The starting design is a 66-residue minibinder with three helices and one strand, set against a methyltransferase domain from Actinomycetes. Every structure here is modeled, and every binding outcome is a prediction drawn from those models rather than a measurement.

Target: MTGVDIDPELIDEARRVCPEATWVTADLVDLPQALGIESDAGEDGFELIVCAGNVMGFLARSTRKPVLENFRKVLAPGGRAVIGYGSGPGRDYAFAQFLEDAREVGLNVDSTFSSWDLRPFAEGSEFIVAVLSR

Starting design: SSREEILKKAFKFLSSLNPNSLLIFDFDSDEYDDKTLKKIIIAIKYLVNGKLSEEDQKEFEKLFKE

This is the structural model for those sequences.
Amino acid sequence: MTGVDIDPELIDEARRVCPEATWVTADLVDLPQALGIESDAGEDGFELIVCAGNVMGFLARSTRKPVLENFRKVLAPGGRAVIGYGSGPGRDYAFAQFLEDAREVGLNVDSTFSSWDLRPFAEGSEFIVAVLSR
Amino acid sequence: SSREEILKKAFKFLSSLNPNSLLIFDFDSDEYDDKTLKKIIIAIKYLVNGKLSEEDQKEFEKLFKE
């Protein structure tokens, strides 16, 4: 199991708490390189990505599709990404744009929900939980 | 509980669910109290396995009453 965050202090704390896991300090735009993946992980990729804590909502606009493409690259064939984020101040990544960007980089949108309670997703939702697949 | 306890629970959960998991997580978020973490863990179990154990289903129902 692997964890990634851009903040080295959070990664240092994670290493103390769970030393048996692999911890990597990296920007998500560098995710394949940080994991030693040159182009595409193939069958050695991750079977599951969990991206929580509103990370997608805080991405700079220019990094949105590159990060989603990086998720695709590090996923194994048939692997899934479960992504949750909400709207709010400083989090202006529209959910429809997020889903379109995911499709454009070659990910399937398998399911969407408006909350971790797995309620239906609709226009006007303030949160999204999306299940994407490669 | 402390942020360290939340991290331990999340990592033990993800490792037991799928050892080939990648976690991307904003550990500074105040939104990750114990109730929210439990909801996320149960939601992921359901989404990945297509079902919940009896114990997890009872916990899921309890969390949604509140």

The binder's strand, Ser21 to Ile24, lies between two target strands and forms backbone hydrogen bonds with both. Its first helix rests against target Met1, Val17 and Trp23, while its second covers target Trp116, Asp117 and Leu118. Each step changes the binder and is compared with the current lead, the best design so far.

What happens on changing leucine 23 to glutamine, in the strand? Computed binding stays about level. Glutamine still lies against target Met1 and Val50 and keeps the backbone bonds to target Thr2 and Val4, so the modeled strand pairing survives a polar side chain.

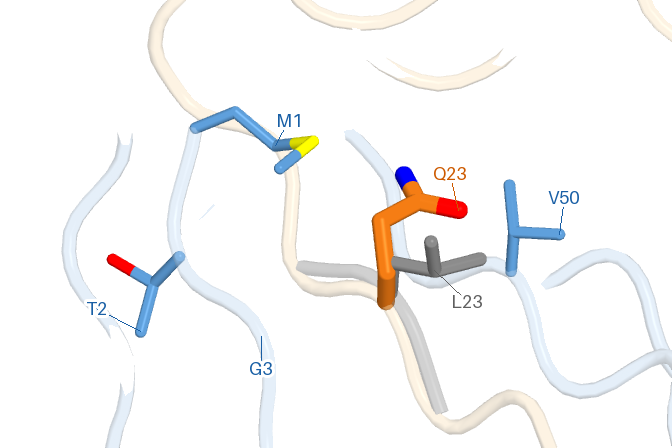
Leucine 23 to glutamine, with the old side chain gray, the new one orange, and target Met1, Thr2 and Val50 blue. Here and below, any dashes link polar atoms that lie close in one sampled model; the description keeps to bonds found in a majority of the models.

How does asparagine 18 to valine fare, in the loop before the strand? The prediction is essentially a tie. Valine gives up a hydrogen bond to target Glu47 but adds nonpolar contact with target Leu48, possibly an even trade.

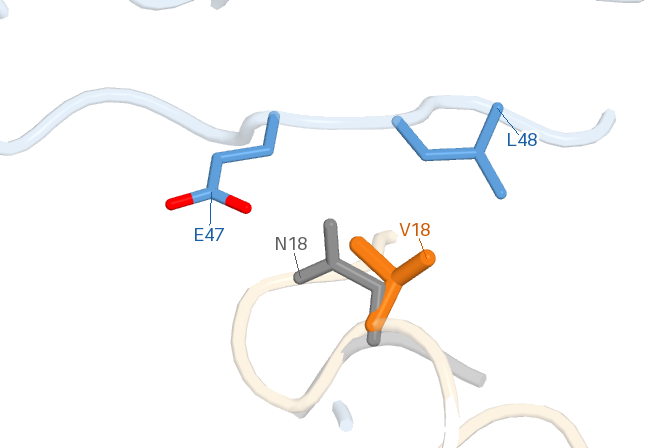
Asparagine 18 to valine, beside target Glu47 and Leu48.

What about asparagine 20 to alanine and aspartate 28 to arginine in the loops, with alanine 43 to phenylalanine in the second helix? Together they match the current lead in silico. Ala20 adds a backbone bond to target Leu48, and Arg28 replaces a like-charge encounter with target Asp7 by a salt bridge. Phe43 reaches further, to target Val82, Phe113, Val129 and Val131. These favorable-looking contacts do not explain the flat result.

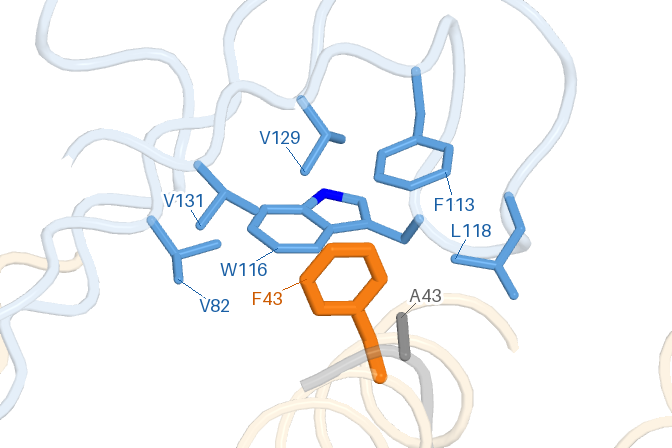
Alanine 43 to phenylalanine, among target Val82, Phe113, Trp116, Leu118, Val129 and Val131.

Does isoleucine 24 to methionine, in the strand, make a difference? By the score, hardly any. The flexible methionine leaves target Val55 but occupies the same hydrophobic patch of target Leu28, Cys51 and Phe71.

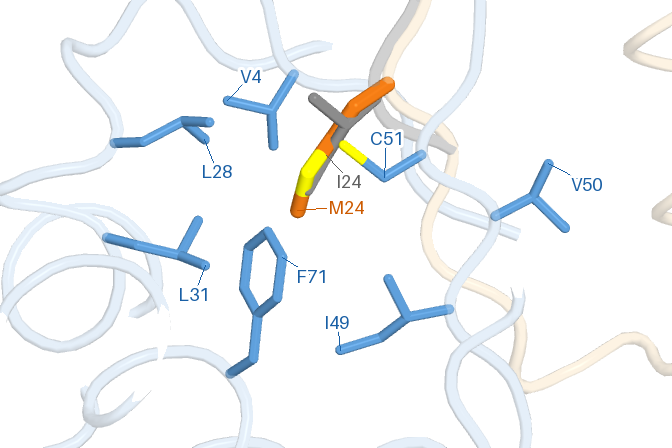
Isoleucine 24 to methionine, near target Leu28, Cys51 and Phe71.

What does valine 48 to tryptophan do in the second helix? Computed binding holds steady. The large ring keeps contact with target Leu48 and spreads onto target Glu47 and Arg80, but the backbone hydrogen bond to that arginine disappears. The starting design remains the current lead.

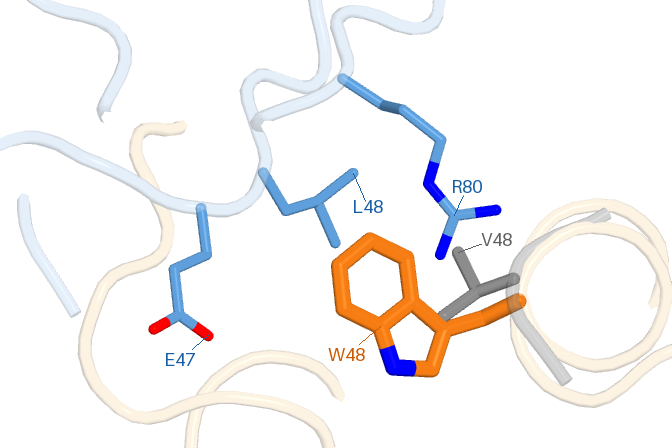
Valine 48 to tryptophan, beside target Glu47, Leu48 and Arg80.

What follows from phenylalanine 25 to alanine, just past the strand? It brings a predicted gain and becomes the current lead. The ring's contact with target Ala52 goes, and Ala25 forms a backbone bond with target Val4. Binder Ile24 loses its bond to target Ala52, while binder Tyr32 shifts its hydrogen bonding from target Gly53 to Ala52 and Asn54. Removing bulk may let the backbone pair further along the target's first strand.

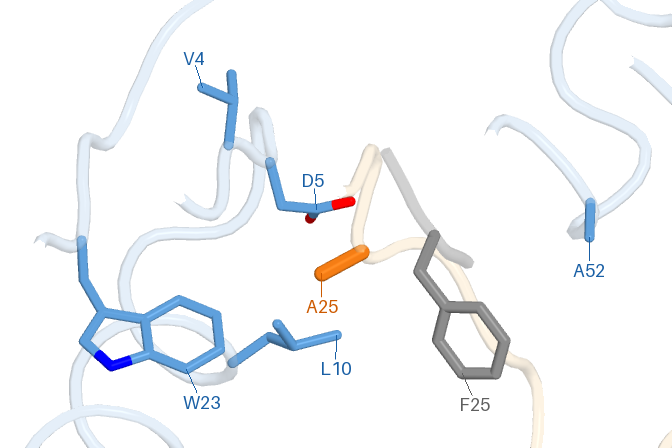
Phenylalanine 25 to alanine, near target Val4, Trp23 and Ala52.

How do leucine 17 to glutamate, serine 21 to alanine and aspartate 28 to leucine fare together? The design outperforms the current lead in silico, and all three changes carry forward. In the strand, Ala21 keeps its backbone bond to target Thr2 and leans on target Leu48 instead of Met1. In the loops, Glu17 finds no lasting partner, while Leu28 meets target Leu10 and Trp23 where aspartate had no stable contact. Better hydrophobic matching is plausible, but no single change can take the credit.

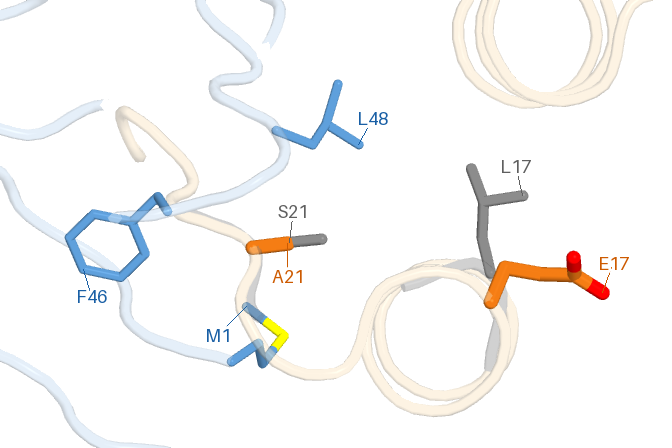
Serine 21 to alanine and leucine 17 to glutamate, near target Met1, Phe46 and Leu48.

What is the effect of phenylalanine 64 to lysine, in the third helix? Computed binding goes up, making this the current lead. Lysine drops the ring's contact with target Trp116 but stays against target Asp117, and binder Lys39 regains the salt bridge it made with that aspartate in the starting design. Positive charge probably suits this acidic spot, although Lys64 forms no salt bridge itself.

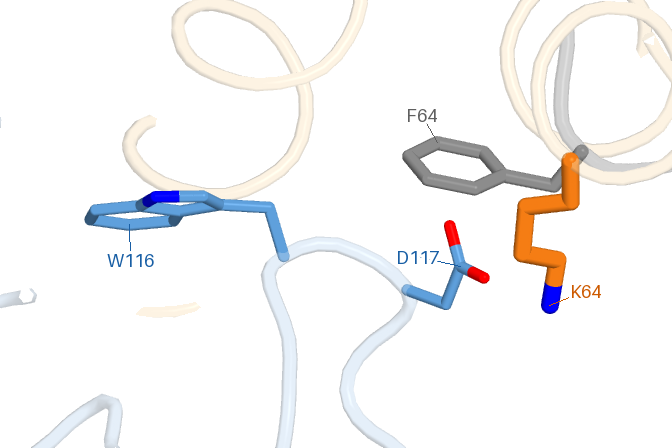
Phenylalanine 64 to lysine, beside target Trp116 and Asp117.

Back in the strand, what about leucine 23 to valine? There is no clear predicted gain or loss. The shorter side chain touches target Met1 but no longer reaches target Trp23 or Val50. As with glutamine, the backbone bonds persist, which may be what counts here.

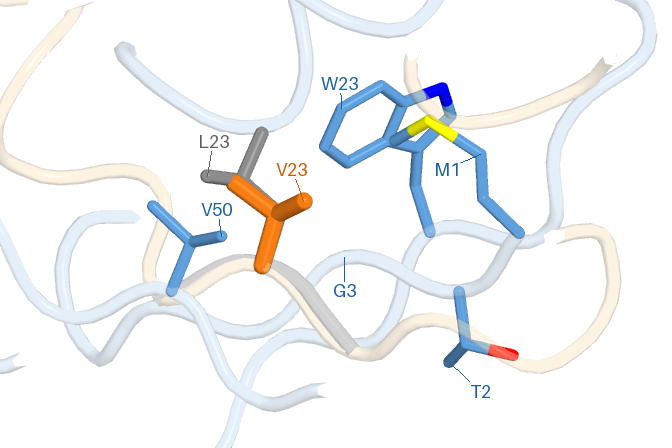
Leucine 23 to valine, near target Met1, Trp23 and Val50.

How does aspartate 26 to glycine play out in the following loop? It comes out even in the prediction. Glycine loses hydrogen bonds to the backbone of target Gly53 and Val55, but also removes a negative charge beside target Asp5. The effects may cancel.

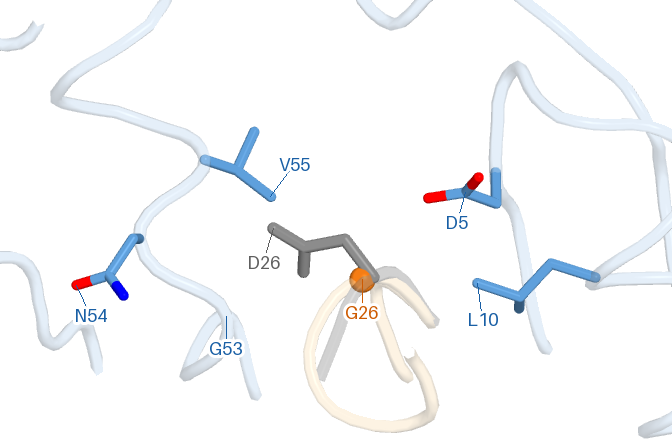
Aspartate 26 to glycine, near target Asp5, Gly53 and Val55.

What does asparagine 20 to lysine do, just before the strand? It performs much like the current lead in silico. Side-chain contact moves from target Phe46 to Glu47 without a salt bridge, and the backbone bond to that glutamate remains.

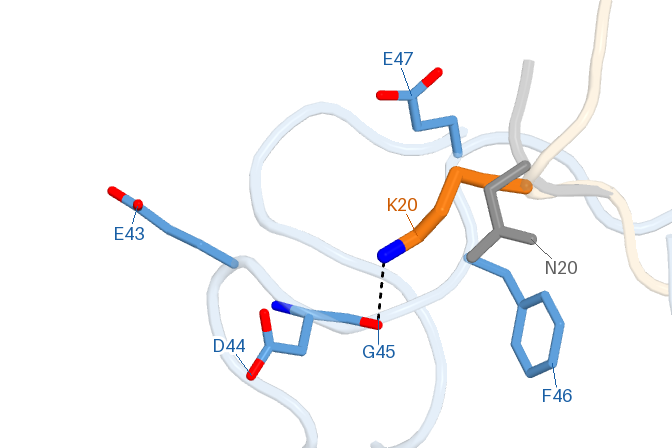
Asparagine 20 to lysine, along target Glu43 to Glu47.

And asparagine 20 to arginine? Computed binding again barely moves. Arginine leaves target Phe46 and hydrogen-bonds to the backbone of target Glu43 and Asp44. Every residue tried here keeps the backbone bond to target Glu47, suggesting that the side chain is secondary.

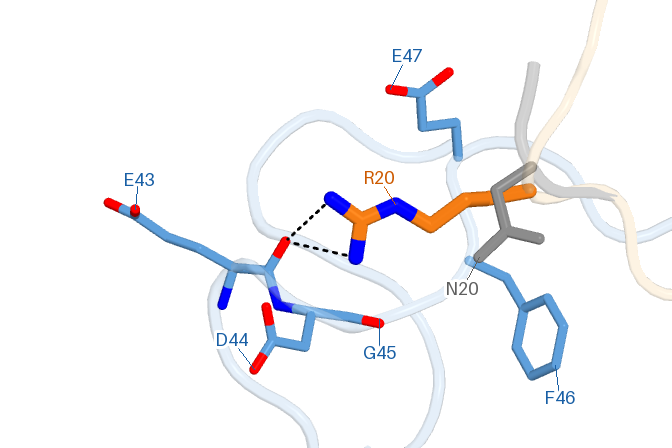
Asparagine 20 to arginine, along target Glu43 to Glu47.

What comes of leucine 47 to tyrosine, in the second helix? The result is a large predicted loss. Tyrosine keeps leucine's contacts with target Phe113, Leu118 and Val131 and adds target Val82 and Val129. However, binder Ala43 loses touch with target Trp116 and Leu118, and binder Leu28 with target Trp23. A bigger ring with a polar hydroxyl may fit this hydrophobic pocket poorly and displace the helix.

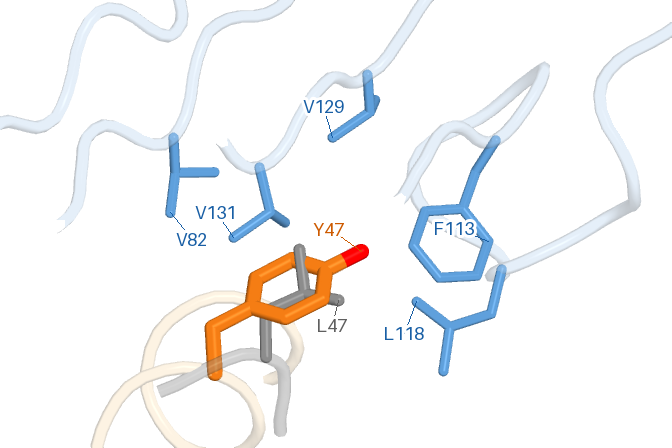
Leucine 47 to tyrosine, among target Val82, Phe113, Leu118, Val129 and Val131.

What if one step combines alanine 21 to methionine, leucine 28 to isoleucine and tyrosine 32 to phenylalanine? The design is about equal by the score. Met21 adds contact with target Met1 and Val50, and Ile28 moves from target Trp23 to Leu10 and Ala14. In the same loop as Ile28, Phe32 rests on target Gly53 but lacks tyrosine's hydrogen bonds to target Ala52 and Asn54. Individual gains and losses could be masking each other.

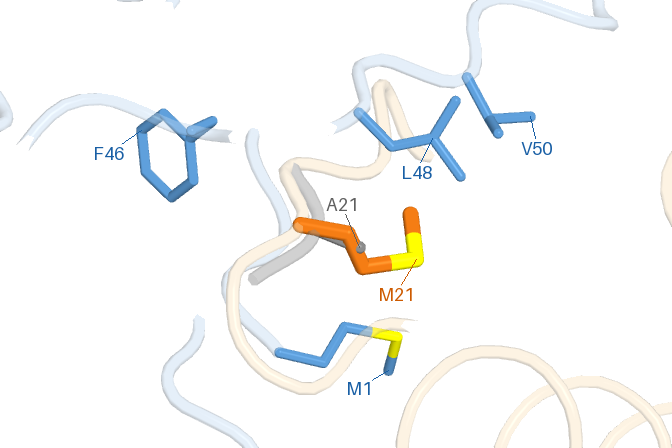
Alanine 21 to methionine, near target Met1, Leu48 and Val50.

How does lysine 39 to histidine fare, in the second helix? It comes out behind in the prediction. Histidine touches target Trp116 and Asp117, but the salt bridge to the aspartate is gone. Being shorter and mostly uncharged, it probably cannot replace lysine's attraction to that acid.

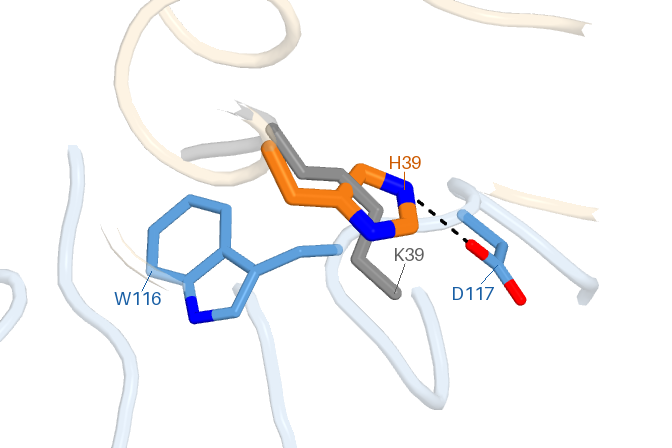
Lysine 39 to histidine, beside target Trp116 and Asp117.

What happens with leucine 23 to histidine, tyrosine 32 to aspartate and lysine 64 to tyrosine together? Computed binding goes down sharply. His23 keeps its backbone bonds but loses contact with target Met1, Trp23 and Val50. Asp32 loses the hydrogen bonds to target Ala52 and Asn54, and Tyr64 comes away from target Asp117. Three regions lose contacts at once, so the blame cannot be divided.

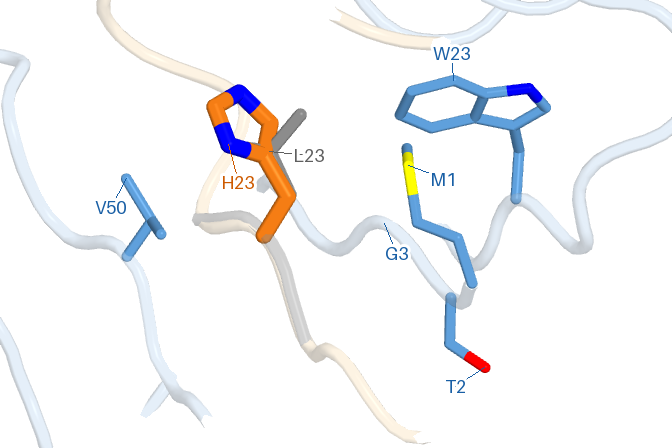
Leucine 23 to histidine, near target Met1, Trp23 and Val50.

The best design overall is far superior to the start by the score, and its interface is predicted with confidence. It carries leucine 17 to glutamate, serine 21 to alanine, phenylalanine 25 to alanine, aspartate 28 to leucine and phenylalanine 64 to lysine.

Final design: SSREEILKKAFKFLSSENPNALLIADFLSDEYDDKTLKKIIIAIKYLVNGKLSEEDQKEFEKLKKE

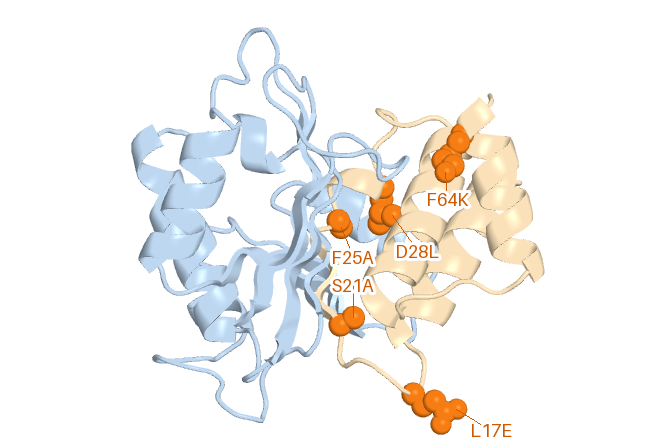
The final complex, with the target pale blue, the binder pale orange, and side chains that differ from the start as orange spheres.

Against this target, the predictions favor a binder whose residues 20 to 25 pair through their backbone with the target stretches around Thr2 and Val50. Hydrophobic side chains at binder positions 22 and 24 sit in nonpolar patches, and alanine is preferred to phenylalanine at 25. Binder Ala21 and Leu28 are favored as part of a set with Glu17. Position 20 accepts varied side chains, and 23 accepts leucine, valine or glutamine.

On the helical side, the predictions favor leucine at binder position 47, against target Phe113 and Leu118, and lysines at 39 and 64, beside target Asp117. They argue against tyrosine at 47, histidine at 39, and the combination of His23, Asp32 and Tyr64. Larger side chains that simply touch more of the target bring no reliable predicted gain.